# Side-chain changes in a minibinder against a TfoX domain

The binder covers a surface of strands and loops, mixing aromatic, aliphatic and polar side chains, on a TfoX N-terminal domain-containing protein from Pseudomonadota. All structures and binding outcomes here are computed, not measured.

Target sequence: MAFVRGLHVRAMFGGYSVYQDDHIFAIIVKDALYLKSDAVVQCDFDEKCLQPFTYVAQGKSVTMQYFEAPPEVFEEPDSMRTWVEKALGASIRQSSHSPNKALKRDAAKSRRAP

Starting binder, 70 residues: QNILRRFARLPSKEDLLRAFRRYVREHVPDPELREQAFSFEDFAADQYDPEGIRIMLSARVEELERRLRQ

The predicted pose of the binder on its target:
Amino acid sequence: MAFVRGLHVRAMFGGYSVYQDDHIFAIIVKDALYLKSDAVVQCDFDEKCLQPFTYVAQGKSVTMQYFEAPPEVFEEPDSMRTWVEKALGASIRQSSHSPNKALKRDAAKSRRAP
Amino acid sequence: QNILRRFARLPSKEDLLRAFRRYVREHVPDPELREQAFSFEDFAADQYDPEGIRIMLSARVEELERRLRQ
């Protein structure tokens, strides 16, 4: 993913989260890459029968909006770019429609945070 | 710990995320564990349903407390 500017990876419990700047767009769990999806790009994931990541805890399942990356992304840089761009788009669109729209976190980040 | 009962009463995504972040600040001193908890919070925030968020954050608190107990 050298073409992603502002790319960084953070550990999280059970795996890793992948960011562009402030936007999480992918996770890595058990050596599998999952990419963020939304209503705009979901059909592309469905066409390849890619499965969603399901978080299981306390006997319950929570299906997340992260779907398996198709295997060709690991062999073909153009495919990786295409699918990462889909995931970034989904991440950015979701930030625009955030339910927490009253807070202007983009302008005030880092000074008062953890 | 009673943090899990507090999570059960919180009605919104924002309240759950805020309570989780506060819990981490107050009870998790290890910088590595804190970083992992905040990254997990970002992941969990993509959930639309507050109940899904509640399940994920509650399970994470249980894991954190288990590790802190050791």
């Amino acid at each position: 993913m050298a073409f992603v500017r502002g790319l960084h990876v953070r550990a999280m419990f059970g795996g890793y989260s992948v960011y562009q700047d402030d936007h999480i767009f992918a996770i890595i769990v058990k050596d599998a890459l999952y990419l963020k999806s939304d209503a705009v790009v979901q059909c592309d994931f469905d066409e390849k029968c890619l499965q969603p990541f399901t978080y299981v805890a306390q006997g319950k399942s929570v299906t997340m909006q992260y779907f398996e990356a198709p295997p060709e992304v690991f062999e073909e840089p153009d495919s990786m770019r295409t699918w990462v761009e889909k995931a970034l788009g989904a991440s950015i669109r979701q930030s625009s429609h955030s339910p927490n729209k009253a807070l202007k976190r983009d302008a005030a980040k880092s000074r008062r945070a953890p | 710990q009673n943090i899990l009962r507090r999570f059960a009463r919180l009605p919104s995504k924002e309240d759950l995320l805020r309570a989780f972040r506060r819990y981490v600040r107050e009870h998790v001193p290890d910088p590595e564990l804190r970083e992992q908890a905040f990254s997990f919070e970002d992941f969990a925030a993509d959930q639309y349903d507050p109940e899904g968020i509640r399940i994920m954050l509650s399970a994470r608190v249980e894991e954190l407390e288990r590790r802190l107990r050791q």

Each step alters the parent, the best design so far. Changed residues are the binder's, and the residues they touch are the target's.

## Step 1: phenylalanine in place of Gln36, lysine in place of Gln47

Gln36, in helix 3, lies against target Ala11, Met12 and Phe13. Loop residue Gln47 touches Val62 and Met64 and hydrogen-bonds to the Thr63 backbone. The variant comes out behind in the prediction. It has no reliable placement, so contacts cannot say why.

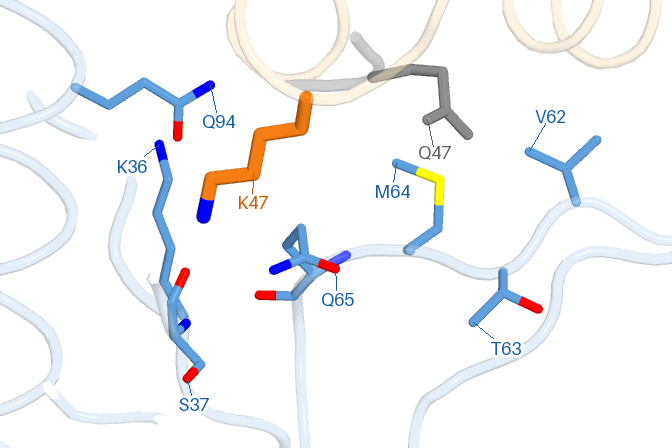
Lysine in place of Gln47, overlaid on the parent's pose near target Val62 and Met64 (old side chain gray, new orange, target blue). The close-ups each come from a single predicted structure, whose polar contacts are dashed; the text goes by what most predictions agree on, which may be fewer bonds.

## Step 2: arginine in place of Glu35, leucine in place of Phe43

In helix 3, Glu35 grazes target Arg10 and Ala11, while Phe43 sits among Met12, Ile27, Phe53, Met64 and Tyr66. The prediction is level, and the parent stays. Arginine grazes Arg10, and leucine trades Phe53 for Ile24, perhaps preserving enough hydrophobic packing.

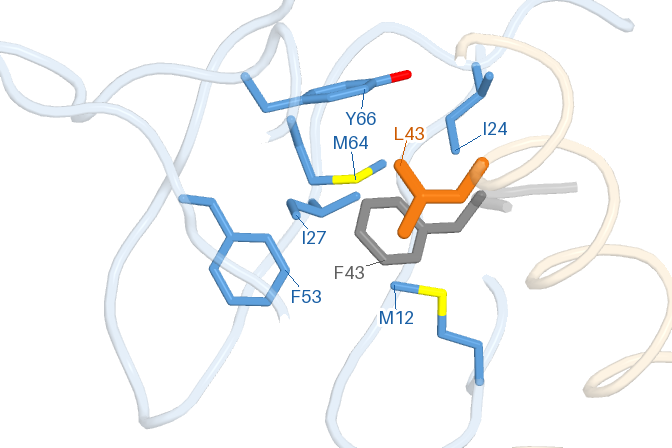
Leucine in place of Phe43, near target Ile24 and Phe53.

## Step 3: glutamate in place of Gln36, asparagine in place of Ser39

Gln36 covers target Ala11 through Phe13; Ser39, a turn along, touches Arg10 and hydrogen-bonds to Ser17. The pair ties with the parent. Glutamate loses Phe13 and asparagine bonds to the Ala11 backbone instead of Ser17, possibly an even exchange overall.

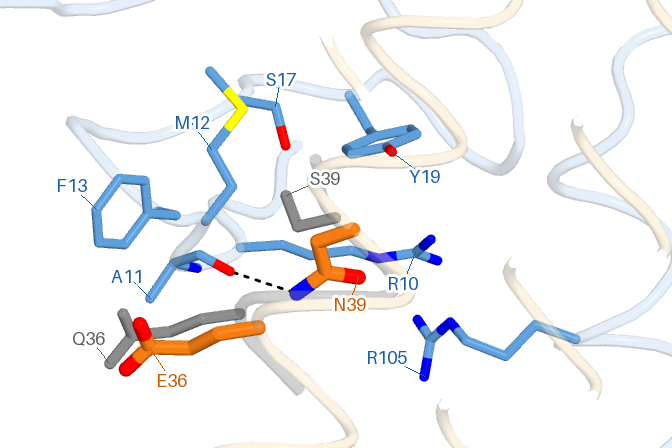
Glutamate and asparagine in place of Gln36 and Ser39, near target Ala11.

## Step 4: glutamine in place of Ala37, tryptophan in place of Phe38

In helix 3, Ala37 touches target Phe13, and Phe38 has no lasting partner. Little moves in the prediction. Glutamine loses Phe13 and tryptophan only brushes Tyr19, suggesting peripheral positions.

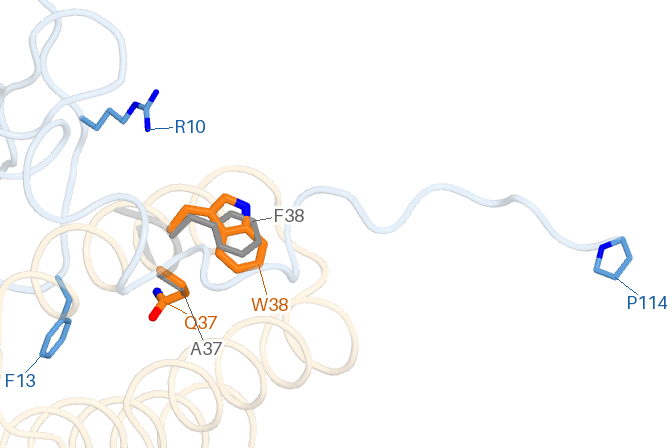
Glutamine and tryptophan in place of Ala37 and Phe38, with target Arg10 and Phe13.

## Step 5: leucine in place of Ile55, tryptophan in place of Met56

In helix 4, Ile55 meets target Lys60 and Val62, and Met56 meets Tyr55, Val62 and Met64. This design comes out behind, with no dependable pose. Tryptophan may be too bulky, though neither change is tested alone.

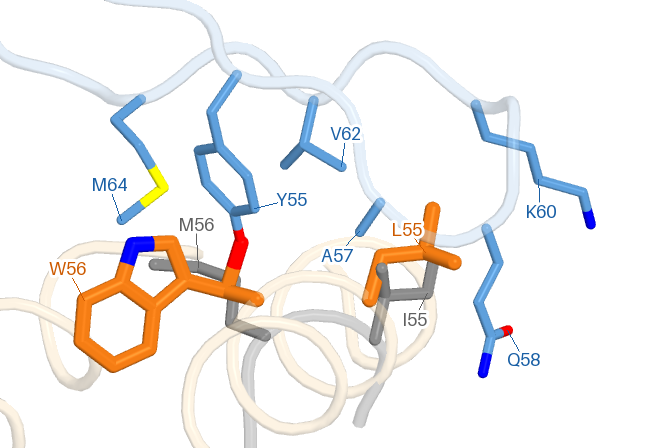
Leucine and tryptophan in place of Ile55 and Met56, near target Val62.

## Step 6: isoleucine in place of Phe40, glutamate in place of Met56

Phe40, in helix 3, rests on target Met12, Phe13 and Tyr55, sharing the last with binder Met56. The prediction puts the pair behind, and its placement is uncertain. Losing a ring, adding charge to a hydrophobic patch, or both could be responsible.

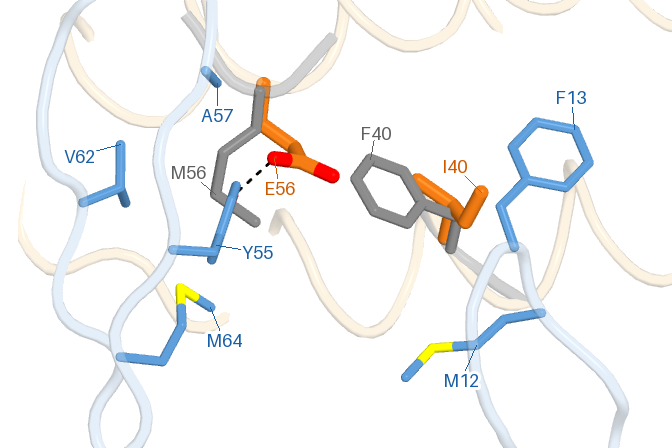
Isoleucine and glutamate in place of Phe40 and Met56, near target Tyr55.

## Step 7: aspartate in place of Glu14, threonine in place of Ser39

Glu14, in helix 2, lacks a stable contact; Ser39 bonds to target Ser17. The result is a draw. Aspartate skims Asn100, while threonine's added packing on Ala11 and Met12 may offset the lost hydrogen bond.

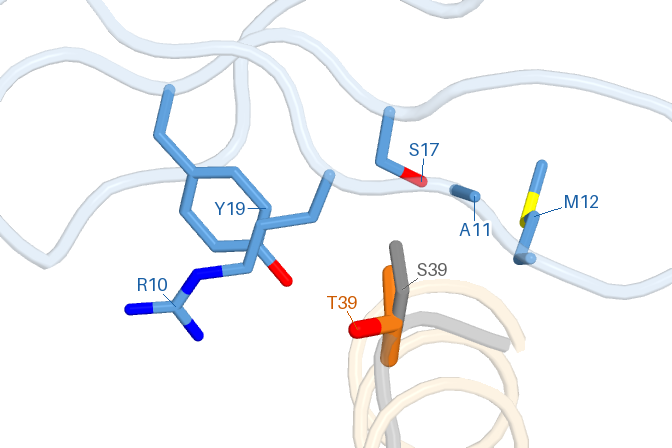
Threonine in place of Ser39, near target Ala11 and Met12.

## Step 8: arginine in place of both Lys13 and Gln47

Lys13, in helix 2, has no regular partner, whereas Gln47 lies along target Val62 through Met64. The variant comes out level. Arg13 brushes target Ser98, and Arg47 keeps glutamine's contacts, which probably explains the tolerance.

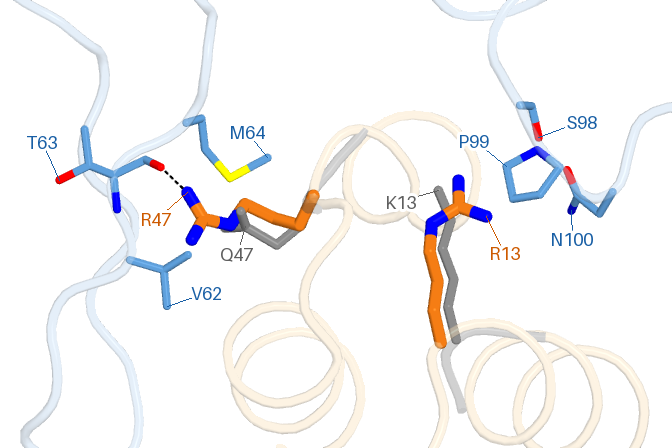
Arginines in place of Lys13 and Gln47, with target Ser98 and Thr63.

## Step 9: proline in place of Tyr48, valine in place of Arg60

Loop residue Tyr48 touches target Gln65, and Arg60, in helix 4, touches Phe13. The pair comes out ahead in the prediction and becomes the parent. Proline makes no steady contact; valine keeps Phe13, which binder Glu63 now reaches too. A stiffer loop or a compact nonpolar neighbor for that ring may help.

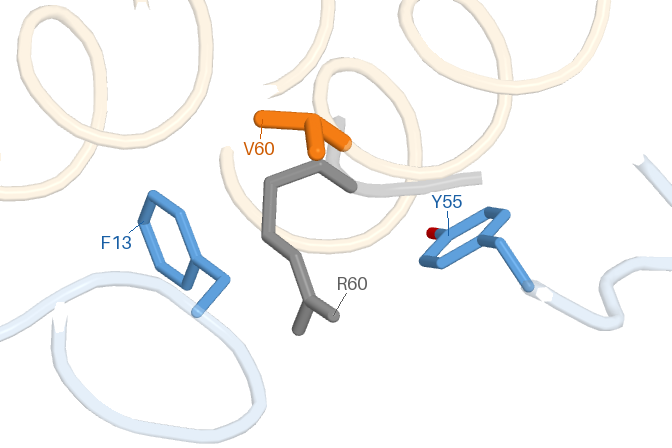
Valine in place of Arg60, near target Phe13 and Tyr55.

## Step 10: alanine in place of Gln47

Gln47 still contacts target Val62, Met64 and the Thr63 backbone. The prediction is about even, so the change is left out. Alanine retains only Met64, suggesting that the backbone hydrogen bond is dispensable.

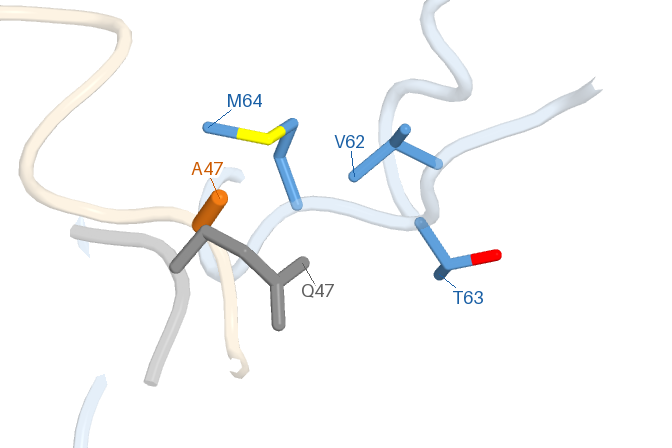
Alanine in place of Gln47, near target Thr63 and Met64.

## Step 11: phenylalanine in place of Met56

Met56 nestles against target Tyr55, Val62 and Met64. Its replacement falls behind. The ring keeps those partners, but binder Phe40 loses target Tyr55 and binder Leu33 loses Phe13. A rigid ring may disturb packing that flexible methionine accommodates.

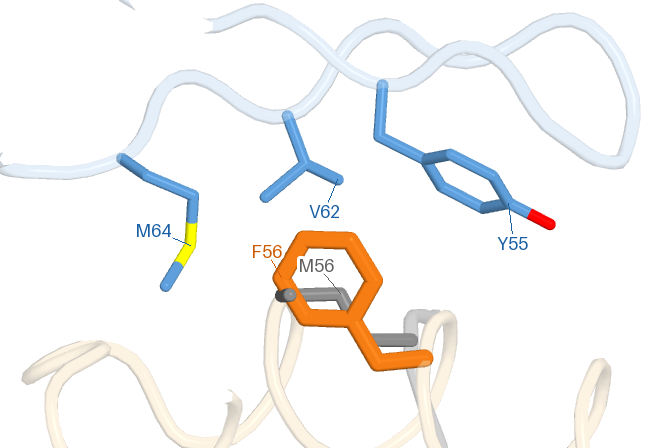
Phenylalanine in place of Met56, near target Tyr55, Val62 and Met64.

## Step 12: isoleucine in place of Leu64

Leu64, in helix 4, leans on target Phe13. Isoleucine comes out ahead and is kept. It touches the same ring, so contacts do not explain the gain; its branching may simply fit better.

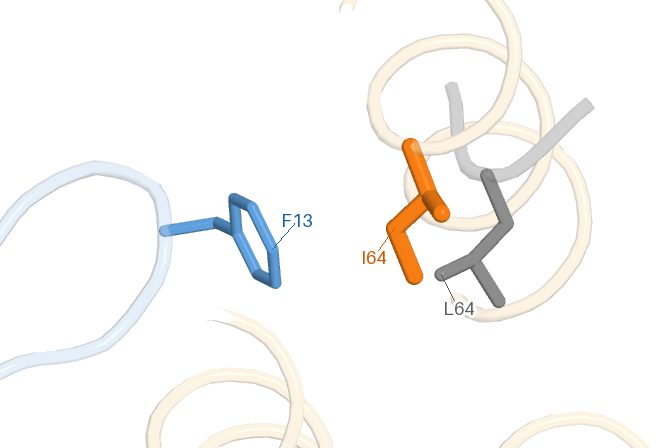
Isoleucine in place of Leu64, beside target Phe13.

## Step 13: histidine in place of Ser39, alanine in place of Gln47

Ser39 engages target Arg10 and Ser17, and Gln47 spans Val62 through Met64. The prediction places this pair ahead, and both carry forward. Histidine lies against Arg10, Met12 and Tyr19, hydrogen-bonding to the tyrosine, while alanine keeps Met64. Since alanine alone is neutral on an earlier parent, histidine's polar ring is the likelier contributor.

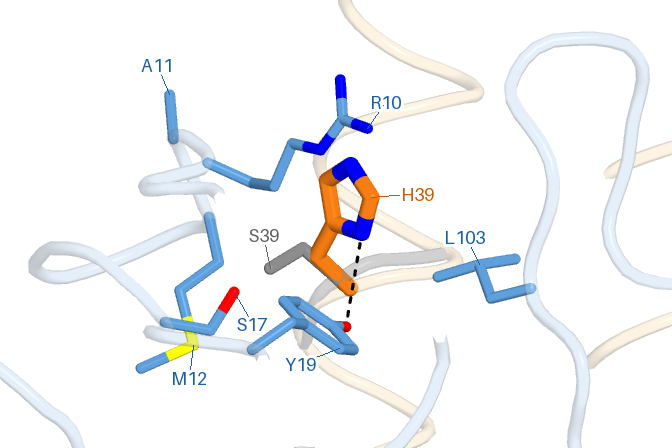
Histidine in place of Ser39, near target Arg10, Met12 and Tyr19.

## Step 14: tyrosine in place of Asp42, leucine in place of Phe43

Asp42, in helix 3, hydrogen-bonds to target Tyr19, and Phe43 fills the hydrophobic site that includes Phe53. The variant lands behind. Tyrosine touches Tyr19 without the bond, leucine exchanges Phe53 for Ile24, and the binder shifts. Either loss could matter.

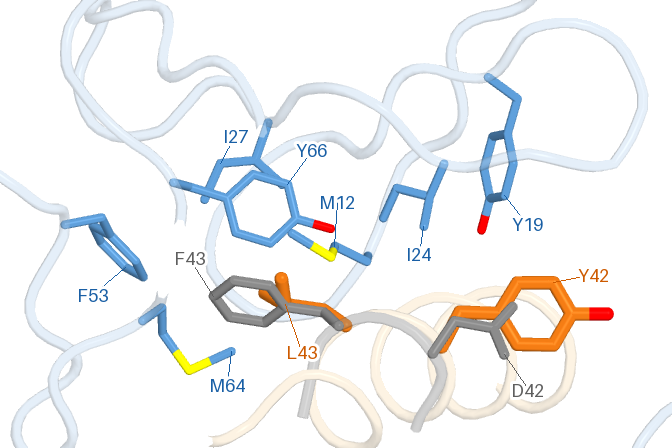
Tyrosine and leucine in place of Asp42 and Phe43, near target Tyr19 and Phe53.

## Step 15: leucine in place of Phe43

Phe43 touches target Met12, Ile27, Phe53, Met64 and Tyr66. Alone, leucine comes out behind. It keeps every partner but Phe53, so it probably underfills the site. The tie in step 2, with another parent and a companion change, suggests this cost depends on context.

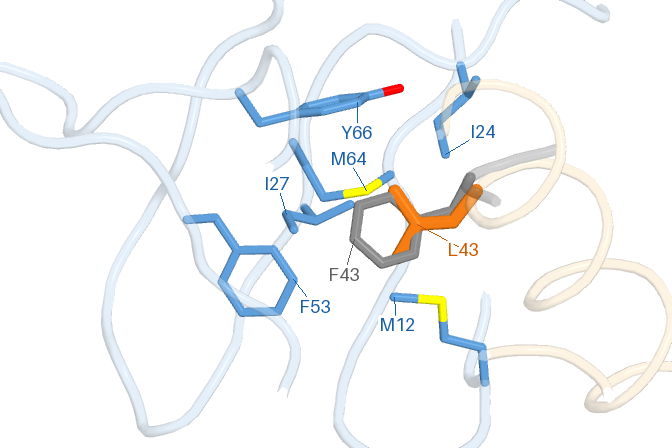
Leucine in place of Phe43, near target Ile27, Phe53 and Tyr66.

## Step 16: proline in place of Ala59, alanine in place of Val60

These helix 4 residues touch target Tyr55 and Phe13, respectively. Neither design leads in the prediction, and the parent stays. Proline grazes Tyr55 and Ala57, and alanine keeps Phe13. New packing by binder Ala37 and Ile55 may compensate for any helix strain.

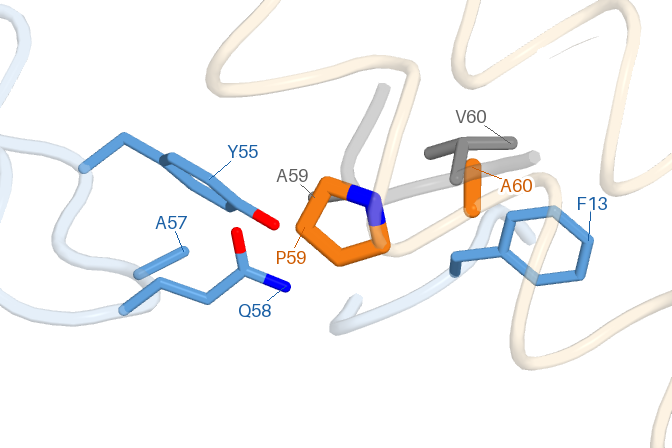
Proline and alanine in place of Ala59 and Val60, near target Phe13 and Tyr55.

## Step 17: valine in place of Phe40

Phe40 bridges target Met12, Phe13 and Tyr55. The change comes out far behind in the prediction. Valine misses Tyr55, while binder Met56 loses Val62 and binder Glu62 loses its bond to Gln58. The large ring appears to support packing across both helices.

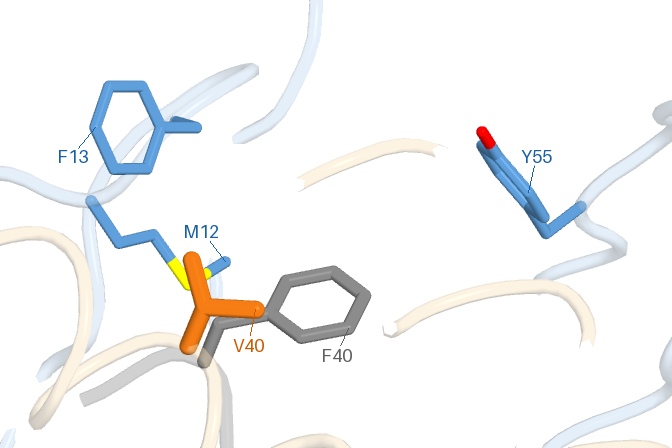
Valine in place of Phe40, near target Met12, Phe13 and Tyr55.

## Step 18: methionine in place of Leu33, arginine in place of Glu35

In helix 3, Leu33 rests on target Phe13 and Glu35 skims Ala11. Together the changes come out ahead and are adopted. Both new side chains only graze those partners, though binder Ala37 gains Phe13. The contacts leave the gain largely unexplained.

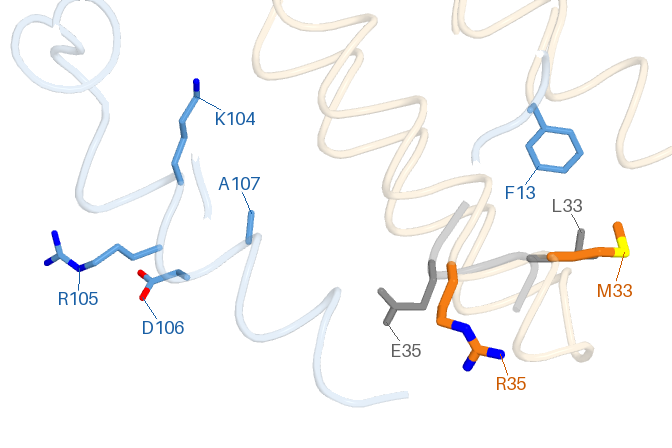
Methionine and arginine in place of Leu33 and Glu35, with target Phe13 and Asp106.

## Step 19: arginine in place of Gln36, alanine in place of Gly52

Gln36 covers target Ala11 through Phe13, and Gly52, in helix 4, scarcely reaches Val62. The prediction is essentially unchanged, so the parent stays. Arg36 adds a backbone-to-backbone hydrogen bond with Phe13 and alanine settles against Val62, apparently without net benefit.

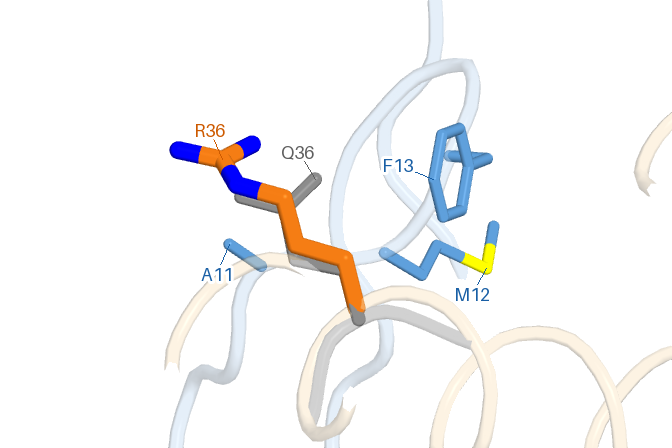
Arginine in place of Gln36, near target Ala11, Met12 and Phe13.

## The resulting design

The best design, from step 18, carries Met33, Arg35, His39, Ala47, Pro48, Val60 and Ile64. It comes out far ahead of the start in the prediction, with a confidently modelled interface.

Final binder: QNILRRFARLPSKEDLLRAFRRYVREHVPDPEMRRQAFHFEDFAADAPDPEGIRIMLSAVVEEIERRLRQ

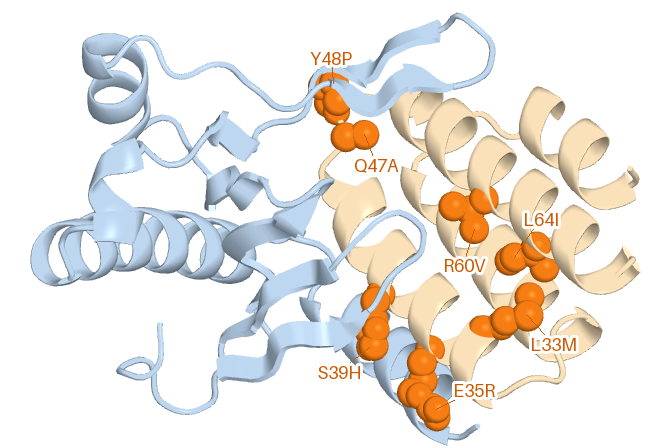
The final complex, with the target pale blue, the binder pale orange and changed side chains as orange spheres.

## What this target wants

The predictions favor a hydrophobic center on the binder: phenylalanine at 40 reaching target Tyr55, phenylalanine at 43 reaching Phe53, and flexible methionine at 56. Beside target Phe13, they prefer isoleucine to leucine at binder position 64 and accept small nonpolar residues at 60.

At the polar edge, the favored binder has His39 and Asp42 against target Tyr19, and Asp46, never varied, in a salt bridge with target Lys36. Binder positions 36 and 47 accept several side chains, though not the phenylalanine and lysine pairing. The predictions argue against shrinking either central phenylalanine, especially Phe40, and against a ring at 56; a charge there is also suspect, though tested only in a pair.